# Side-chain swaps in a minibinder against CoA pyrophosphatase

The starting design was an 87-residue minibinder that laid two helices across a CoA pyrophosphatase from Pseudomonadota.

Target sequence: MRIEARLSHSDAPADPEAEARAAWPPEVARVLFPAPLIRAAVLMPLVERPGGLAVLLTRRSDHLRDHPGQISFPGGRVEPGDVGPLATALREMDEELGIKPARVGVAGYLPAQAVVTGFVVTPVVGFLPPDIDVRPDAREVAEAFEVPLSYVLDLANLRESTRTVRGIQVPVCEYSYAGHRIWGATASMLRKLSELISA

Starting design: MTPEEWIEKMRQRAIAYGKHLKETKVIFNNALKELKDFIKSGDENIEEAEFLKERLKNALEEYKDAAKKFLEAVDRWIRALEGEEPS

In silico complex, binder last:
Amino acid sequence: MRIEARLSHSDAPADPEAEARAAWPPEVARVLFPAPLIRAAVLMPLVERPGGLAVLLTRRSDHLRDHPGQISFPGGRVEPGDVGPLATALREMDEELGIKPARVGVAGYLPAQAVVTGFVVTPVVGFLPPDIDVRPDAREVAEAFEVPLSYVLDLANLRESTRTVRGIQVPVCEYSYAGHRIWGATASMLRKLSELISA
Amino acid sequence: MTPEEWIEKMRQRAIAYGKHLKETKVIFNNALKELKDFIKSGDENIEEAEFLKERLKNALEEYKDAAKKFLEAVDRWIRALEGEEPS
Repeated sequence: MRIEARLSHSDAPADPEAEARAAWPPEVARVLFPAPLIRAAVLMPLVERPGGLAVLLTRRSDHLRDHPGQISFPGGRVEPGDVGPLATALREMDEELGIKPARVGVAGYLPAQAVVTGFVVTPVVGFLPPDIDVRPDAREVAEAFEVPLSYVLDLANLRESTRTVRGIQVPVCEYSYAGHRIWGATASMLRKLSELISA
Repeated sequence: MTPEEWIEKMRQRAIAYGKHLKETKVIFNNALKELKDFIKSGDENIEEAEFLKERLKNALEEYKDAAKKFLEAVDRWIRALEGEEPS
């Protein structure tokens, strides 16, 4: 699998906050991220399908206080007892979608990303078999859906712009698929995956 | 696992959640101070105000969640001391 070869050289960041801040000039990072960041991890699931890999995404429950209906990867905040970001990502995917860690073929990591709202996210890429049984927890997940990886890899589907945050122009991107608007950190992670696979 | 091993495991887990709670308190206090300083400055930048409020909201939710999980961890440790086994 071409993707596995591209990701087999990626390691989990030793210090995800330091790595994420290093993507910015120091003076900019101090402005955008003035306080310690909340550590999180997500699992970017690639489901094996007859037509190629598909990215599994969730839509947050409409009953949640924060970001209702937002499209995201399964994941959440690092908790005590998690041994690295993989443990966090697997635990959250099991809780949200009922997918057991044993069903996940871990492919590797993307670089940690700082989010201007105060998080640092370590993305873990994993493969899921075609017979996977997705069972969304309705308290947290309104639906799970798939986007063909080929859609993500086609740069014509990526919309790029900027947003001004604290006087700094911050790049943002989004994808639109089957009525779902995918933006923010989720879109940034998809774009990064596309860059690594296409390199 | 012996009952003594289980009790010690629950104690260490409670200690770990306690450390996590302290960390989330620091993050919350920093976010709160930043918003308070912004308000005190008299700055009328609506976009900055919304940015700072969102950061404080996120930090508050993390702090609340950590507190809930710490208290649950302490409760589980107490139940282990009373002789309850893992279910």

On the binder's first helix, Tyr17 and His20 rested against target Pro80, and Ile27 against target Pro36 and Ile38. Binder Glu23 and Glu34 formed salt bridges with target Arg39 and Arg166, respectively. The second helix ran from target Arg166, past the loop carrying target Val116 and Thr117, to target Arg77 and Glu79, with further polar contacts to target Arg65, Asp66 and His67.

All structures and outcomes here came from comparing computed models, and none was measured. Each candidate was made from the best design so far, the incumbent, and judged against it.

## Candidate 1: Glu62Asp

The thing to know about Glu62Asp is that it left predicted binding about where it was. On the second helix, Glu62 lay against target Ile38 and Arg77 and formed a salt bridge with the arginine. Aspartate, one methylene shorter, kept all of this, so the extra reach seemed unnecessary. The starting design remained the incumbent.

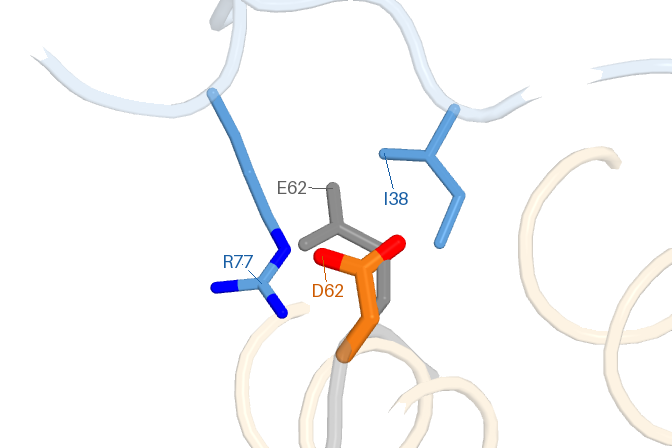
Glu62Asp beside target Ile38 and Arg77, with the old side chain in gray, the new one in orange and target residues in blue. Throughout, dashed lines are the polar contacts of just the one model drawn; the discussion ignores those that don't recur across predictions.

## Candidate 2: Glu48Asp

Next came Glu48Asp, and predicted affinity improved greatly. Glu48, early in the second helix, had leaned on target Arg166 and paired with its charge. Aspartate stayed against that residue but traded the salt bridge for a hydrogen bond to its backbone. Binder Val26 also came into contact with target Pro36.

A backbone is generally less mobile than an arginine tip, so the shorter acid may have provided a better-defined anchor. This candidate became the incumbent.

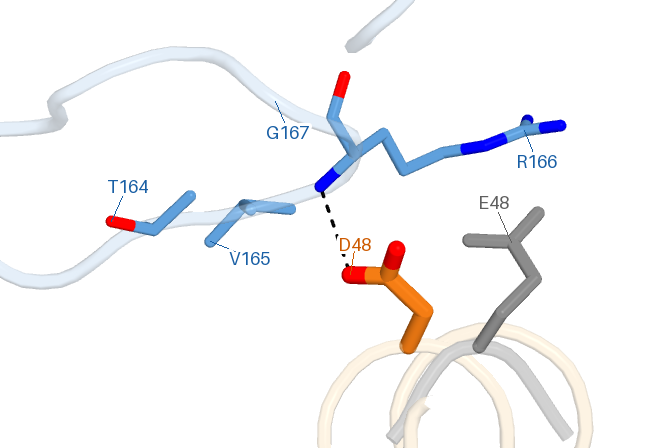
Glu48Asp with target Thr164, Val165, Arg166 and Gly167.

## Candidate 3: Glu61Asp

The Glu61Asp variant showed essentially unchanged binding in the model. In the incumbent, Glu61 on the second helix only grazed target Arg77. Aspartate sat near the like charge of target Asp66, while a similar unfavorable approach between binder Arg55 and target Arg166 disappeared. These effects may have cancelled, or both may have been small. The swap was not kept.

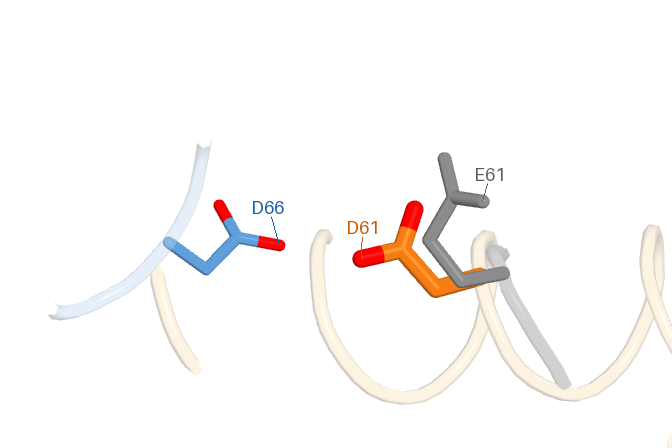
Glu61Asp near target Asp66.

## Candidate 4: His20Trp

His20Trp was annotated as neutral for predicted affinity. Both rings lay against target Pro80 from the first helix, and the swap also brought binder Asp65 near the like charge of target Glu79. Aromatic faces often pair well with proline, but the larger indole found no additional partner. The incumbent kept histidine.

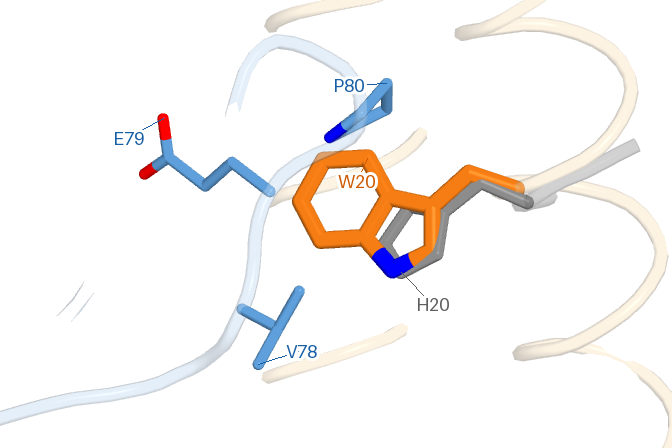
His20Trp with target Val78, Glu79 and Pro80.

## Candidate 5: Glu47Phe

Here is what Glu47Phe did to the binder: it kept computed affinity about the same. Glu47, on the second helix, had only brushed target Thr164, and phenylalanine made no lasting contact. Elsewhere, binder Arg55 left target Pro34, and binder Lys57 approached the positive charge of target Arg65. A hydrophobic ring presumably had little to offer without a surface to cover, and it was dropped.

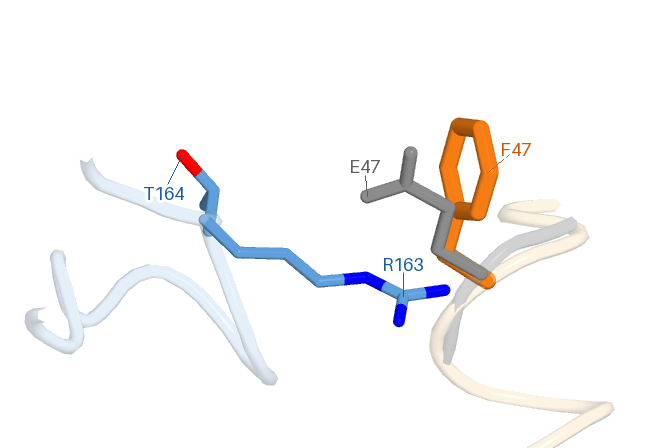
Glu47Phe near target Arg163 and Thr164.

## Candidate 6: Lys22Glu/Glu54Met

The main point about Lys22Glu/Glu54Met is that it hardly altered the predicted strength of the interaction. Position 22, on the first helix, had no regular partner with either charge. On the second helix, Glu54 had hydrogen-bonded to target His67 and rested on target Thr117, whereas methionine lay against both without the bond. Packing may have substituted for the polar contact, though neither swap was tested alone. Neither was retained.

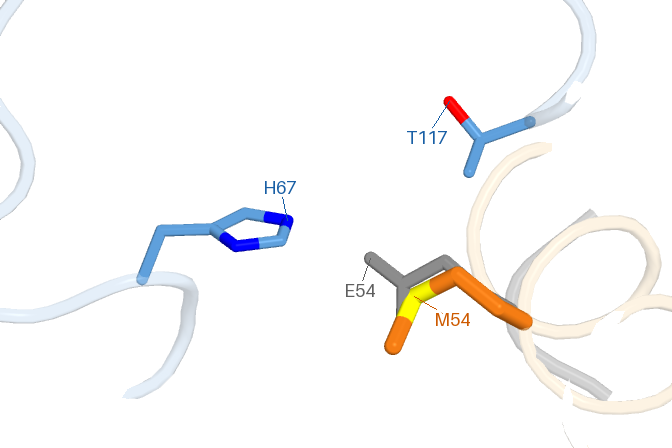
Glu54Met with target His67 and Thr117.

## Candidate 7: Ile27Thr

With Ile27Thr, predicted affinity worsened sharply. Ile27 had reached from the first helix onto a nonpolar patch formed by target Pro36 and Ile38. Threonine scarcely met either residue, and a new contact between binder Phe51 and target Arg166 did not make up the difference. Threonine is branched like isoleucine but smaller and polar, so it probably left the patch poorly covered. Ile27 stayed.

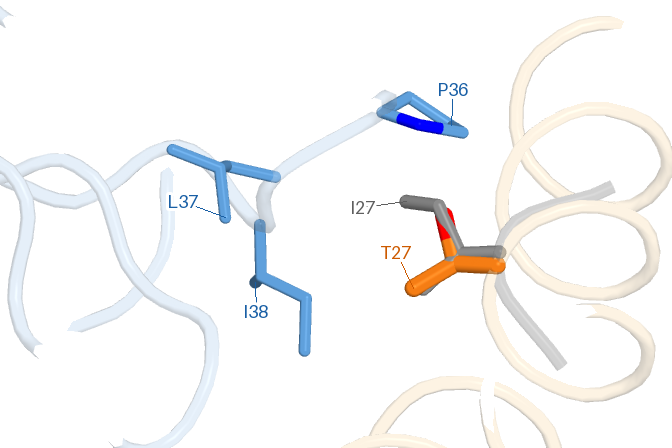
Ile27Thr with target Pro36, Leu37 and Ile38.

## Candidate 8: His20Leu

The His20Leu variant showed much the same modelled binding as the incumbent. Leucine lay against target Arg77, where histidine had met target Pro80. Binder Ala16 picked up that proline, and binder Tyr17 gained a hydrogen bond to target Glu79. Among changes along the second helix, binder Glu54 and Arg55 stopped packing against target Thr117. Contacts seemed to have been redistributed without net benefit, and the swap was set aside.

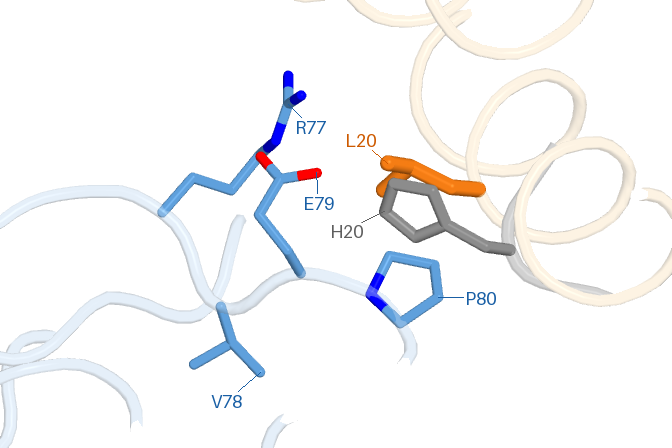
His20Leu with target Arg77, Val78, Glu79 and Pro80.

## Candidate 9: Glu62Thr

Glu62Thr went down as affinity-enhancing in the prediction. Like glutamate, threonine nestled against target Ile38 and Arg77, but it held the arginine by a hydrogen bond in place of a salt bridge. Binder Asp65 also moved near the like charge of target Glu79.

This site mixes a hydrocarbon side chain with a charged one, and threonine's methyl and hydroxyl plausibly suited both. Shortening alone was an unlikely explanation, since aspartate had made no difference. The new incumbent carried Glu48Asp/Glu62Thr.

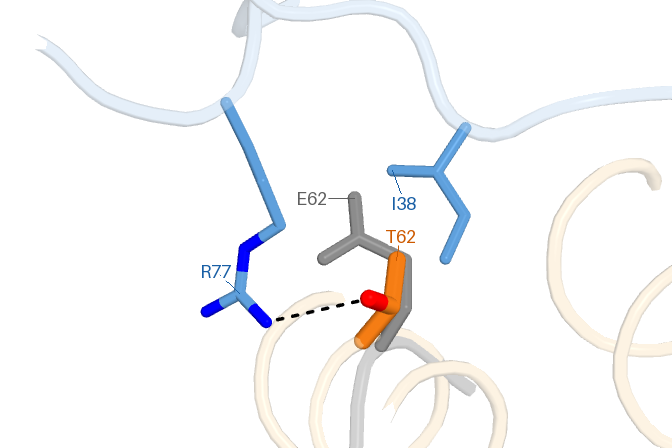
Glu62Thr with target Ile38 and Arg77.

## Candidate 10: Thr62Ile

Here is what Thr62Ile did: it lowered predicted affinity steeply. Isoleucine still touched target Ile38 and Arg77 and even reached target Phe119, but it could not hydrogen-bond to the arginine. Binder Phe51 also shifted from target Arg163 to Arg166.

Glutamate, aspartate and threonine had all offered target Arg77 an oxygen. Crowding that charge with hydrocarbon probably cost more than the added packing returned. Thr62 was kept.

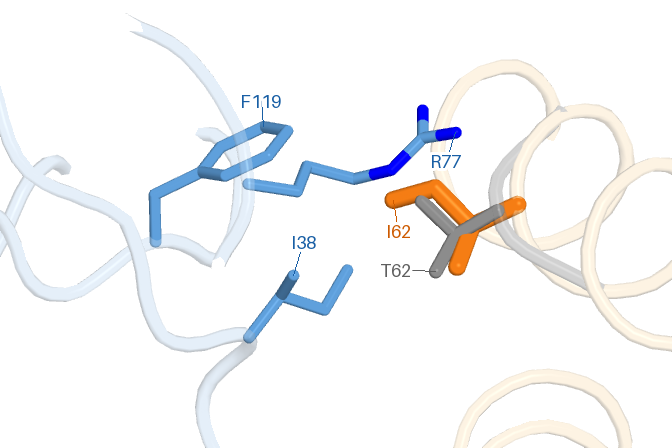
Thr62Ile with target Ile38, Arg77 and Phe119.

## Candidate 11: Asp48Leu

The thing to know about Asp48Leu is that it greatly weakened the modelled interaction. Leucine lost the hydrogen bond to the backbone of target Arg166 and made only glancing contact there. Other contacts went too: binder Val26 with target Pro36, binder Asn30 with the backbone of target Ala35, and binder Phe51 with target Arg163.

Because leucine resembles aspartate in shape, the result supported the idea of a polar anchor that helped seat both helices. The incumbent stood.

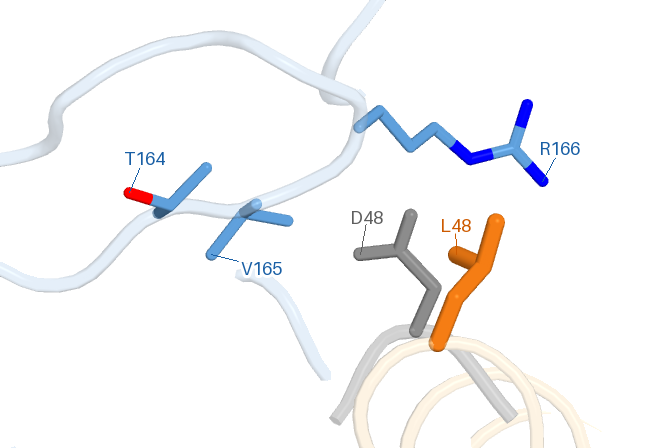
Asp48Leu with target Thr164, Val165 and Arg166.

## Candidate 12: Phe51Leu/Lys64Ile

Next came Phe51Leu/Lys64Ile, and computed affinity improved. Both positions lay on the second helix. Phe51 had touched target Val116, Arg163 and Val165, while leucine settled on target Val116 and Thr117. Binder position 64 had no consistent contact before or after. Binder Asn30 exchanged its backbone hydrogen bond for packing against target Ala35 and Pro36, and binder Val26 and Arg55 left target Pro36 and Pro34, respectively.

The smaller leucine may have fitted the target loop better, but the swaps came together, so neither could be credited alone. Both passed into the new incumbent.

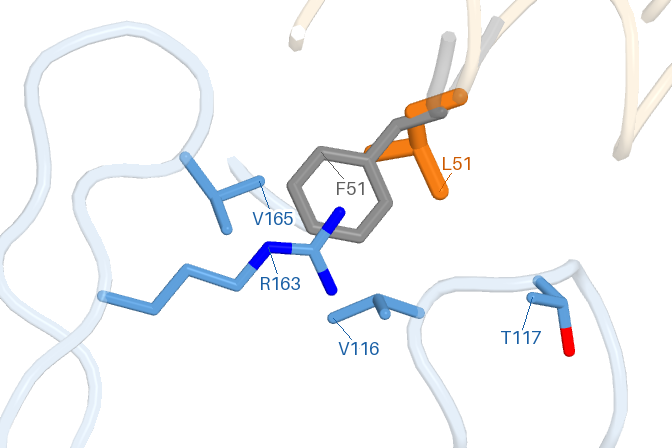
Phe51Leu with target Val116, Thr117, Arg163 and Val165.

## Candidate 13: Ile27Arg

The Ile27Arg variant showed poorer predicted binding. Arginine preserved isoleucine's contacts with target Pro36 and Ile38, and it added packing and a backbone hydrogen bond at target Leu37. However, it placed a positive charge near target Arg39, which lost its salt bridge to binder Glu23. The long side chain apparently covered the patch better than threonine had, but at an electrostatic price. It was not adopted.

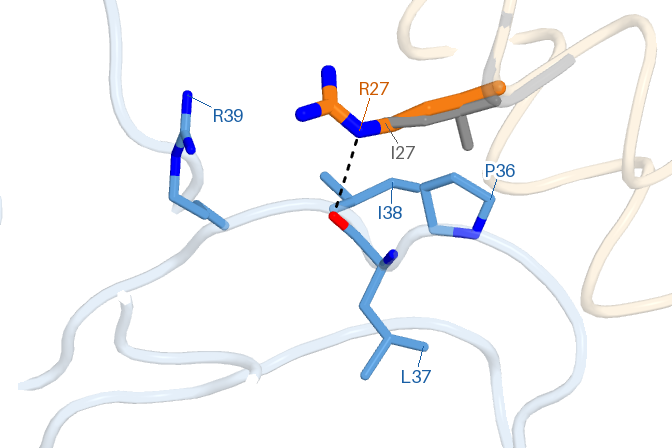
Ile27Arg with target Pro36, Leu37, Ile38 and Arg39.

## Candidate 14: Ile27Val/Asp65Arg

The prediction marked Ile27Val/Asp65Arg as strongly affinity-reducing. Valine still reached target Pro36 and Ile38. On the second helix, Asp65 had formed a salt bridge with target Arg77 while lying near target Glu79. Arginine reversed this, pairing with the glutamate and facing a like charge in Arg77. Binder Leu52 gained contact with target Arg166, and binder Asn30 left target Ala35.

Thinner packing, the charge reversal or both could have caused the loss. Neither swap was carried forward.

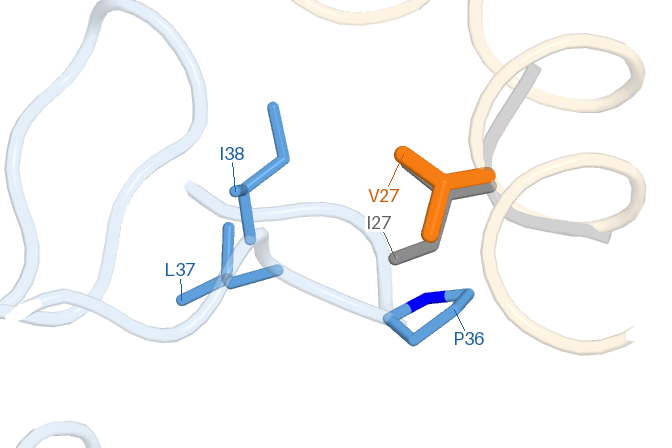
Ile27Val with target Pro36, Leu37 and Ile38.

## Candidate 15: Ala16Gly/Glu34Lys

Here is what Ala16Gly/Glu34Lys did to the binder: it lowered expected affinity. On the first helix, Ala16 had skimmed target Pro80, while Glu34 had lain against target Pro34 and formed a salt bridge with target Arg166. Neither replacement held a target contact. Binder Asp48 took up a bridge to that arginine, and contacts rearranged around target Ala35 and Pro36.

Losing the acid was a plausible cause, but glycine also tends to destabilize helices, and the two effects were not separated. The incumbent was unchanged.

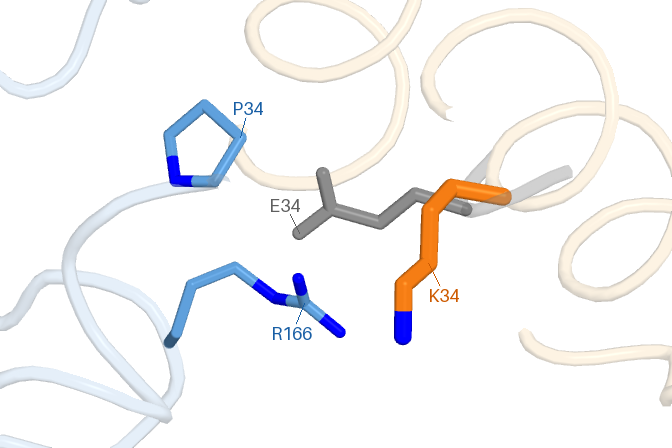
Glu34Lys with target Pro34 and Arg166.

## Candidate 16: Ala16Leu

The point about Ala16Leu is that it left predicted binding largely alone. Leucine turned alanine's marginal touch on target Pro80 into fuller packing. Binder Tyr17 and His20 already lay against that proline, so perhaps little surface remained to bury. Alanine stayed.

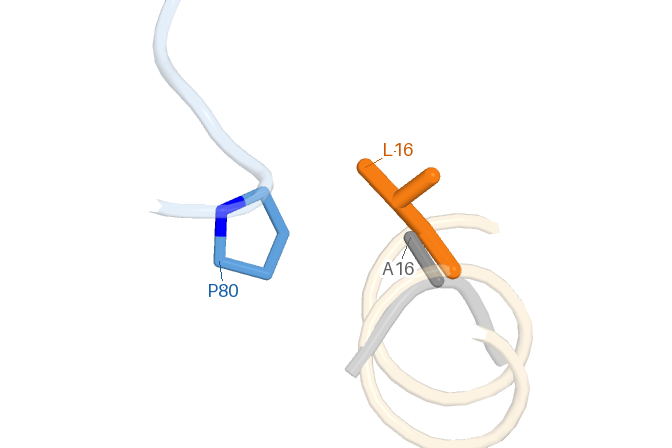
Ala16Leu beside target Pro80.

## Candidate 17: Lys57Arg

With Lys57Arg, modelled affinity was roughly maintained. Lys57, on the second helix, had both rested against target Asp66 and paired with its charge. Arginine kept only the salt bridge, which suggested that either positive side chain could serve. The incumbent kept lysine.

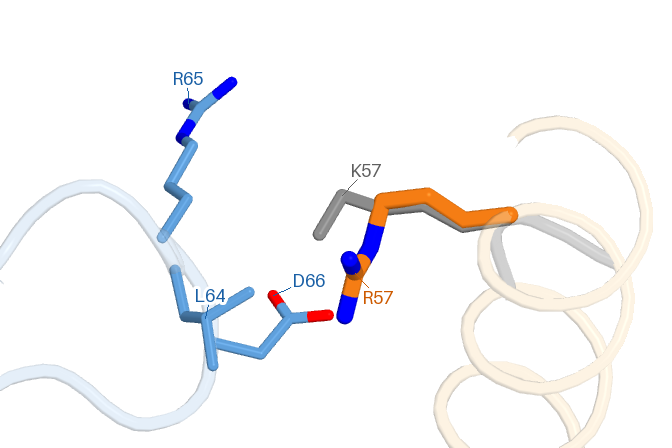
Lys57Arg with target Leu64, Arg65 and Asp66.

## Candidate 18: Tyr17Pro/Ile27Val

The Tyr17Pro/Ile27Val variant showed far poorer predicted binding. Proline, like tyrosine, touched target Pro80. Valine held target Pro36 but lost target Ile38, and binder Leu52 gained contact with target Arg166.

Proline lacks the backbone amide hydrogen that a helix relies on, so it may have strained the first helix. Valine had now appeared in two large losses, but never alone, so its share remained uncertain. Both swaps were discarded.

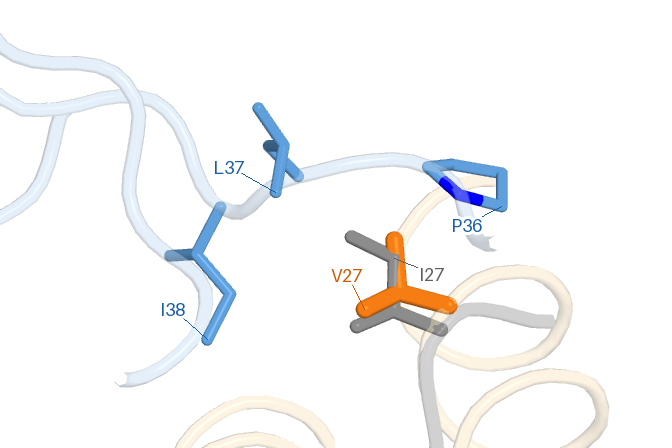
Ile27Val beside target Pro36, Leu37 and Ile38.

## The final design

The best design overall was candidate 12, carrying Glu48Asp/Phe51Leu/Glu62Thr/Lys64Ile. Its predicted binding was far better than that of the start, and its interface was modelled with confidence.

Final design: MTPEEWIEKMRQRAIAYGKHLKETKVIFNNALKELKDFIKSGDENIEDAELLKERLKNALETYIDAAKKFLEAVDRWIRALEGEEPS

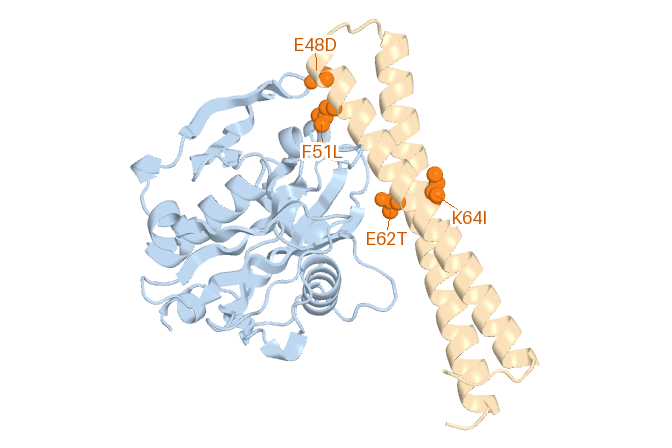
The whole final complex, with the target in pale blue, the binder in pale orange and side chains that differ from the start as orange spheres.

## What this target wants from a binder

The predictions most clearly favored three binder residues: hydrophobic Ile27 over target Pro36 and Ile38, short Asp48 hydrogen-bonded to the backbone of target Arg166, and compact, polar Thr62 against target Ile38 and Arg77. They also favored binder Leu51 on target Val116 and Thr117, though it was tested only alongside binder Ile64.

Around these, the preferred model paired binder Glu23, Glu34 and Asp65 with target arginines, and binder Lys57 and Lys69 with target acids. Binder Arg55 and Asn58 hydrogen-bonded to the target backbone. Binder positions 20, 22, 47, 54, 57 and 61 tolerated the swaps tried, and extra bulk near target Pro80 brought no predicted gain.

The predictions disfavored a small polar or positive residue at binder position 27, and hydrocarbon in place of the hydrogen-bonding groups at 48 and 62. Less certainly, since the evidence came from paired swaps, they argued against positive charges at 34 and 65, valine at 27, and glycine or proline in the first helix.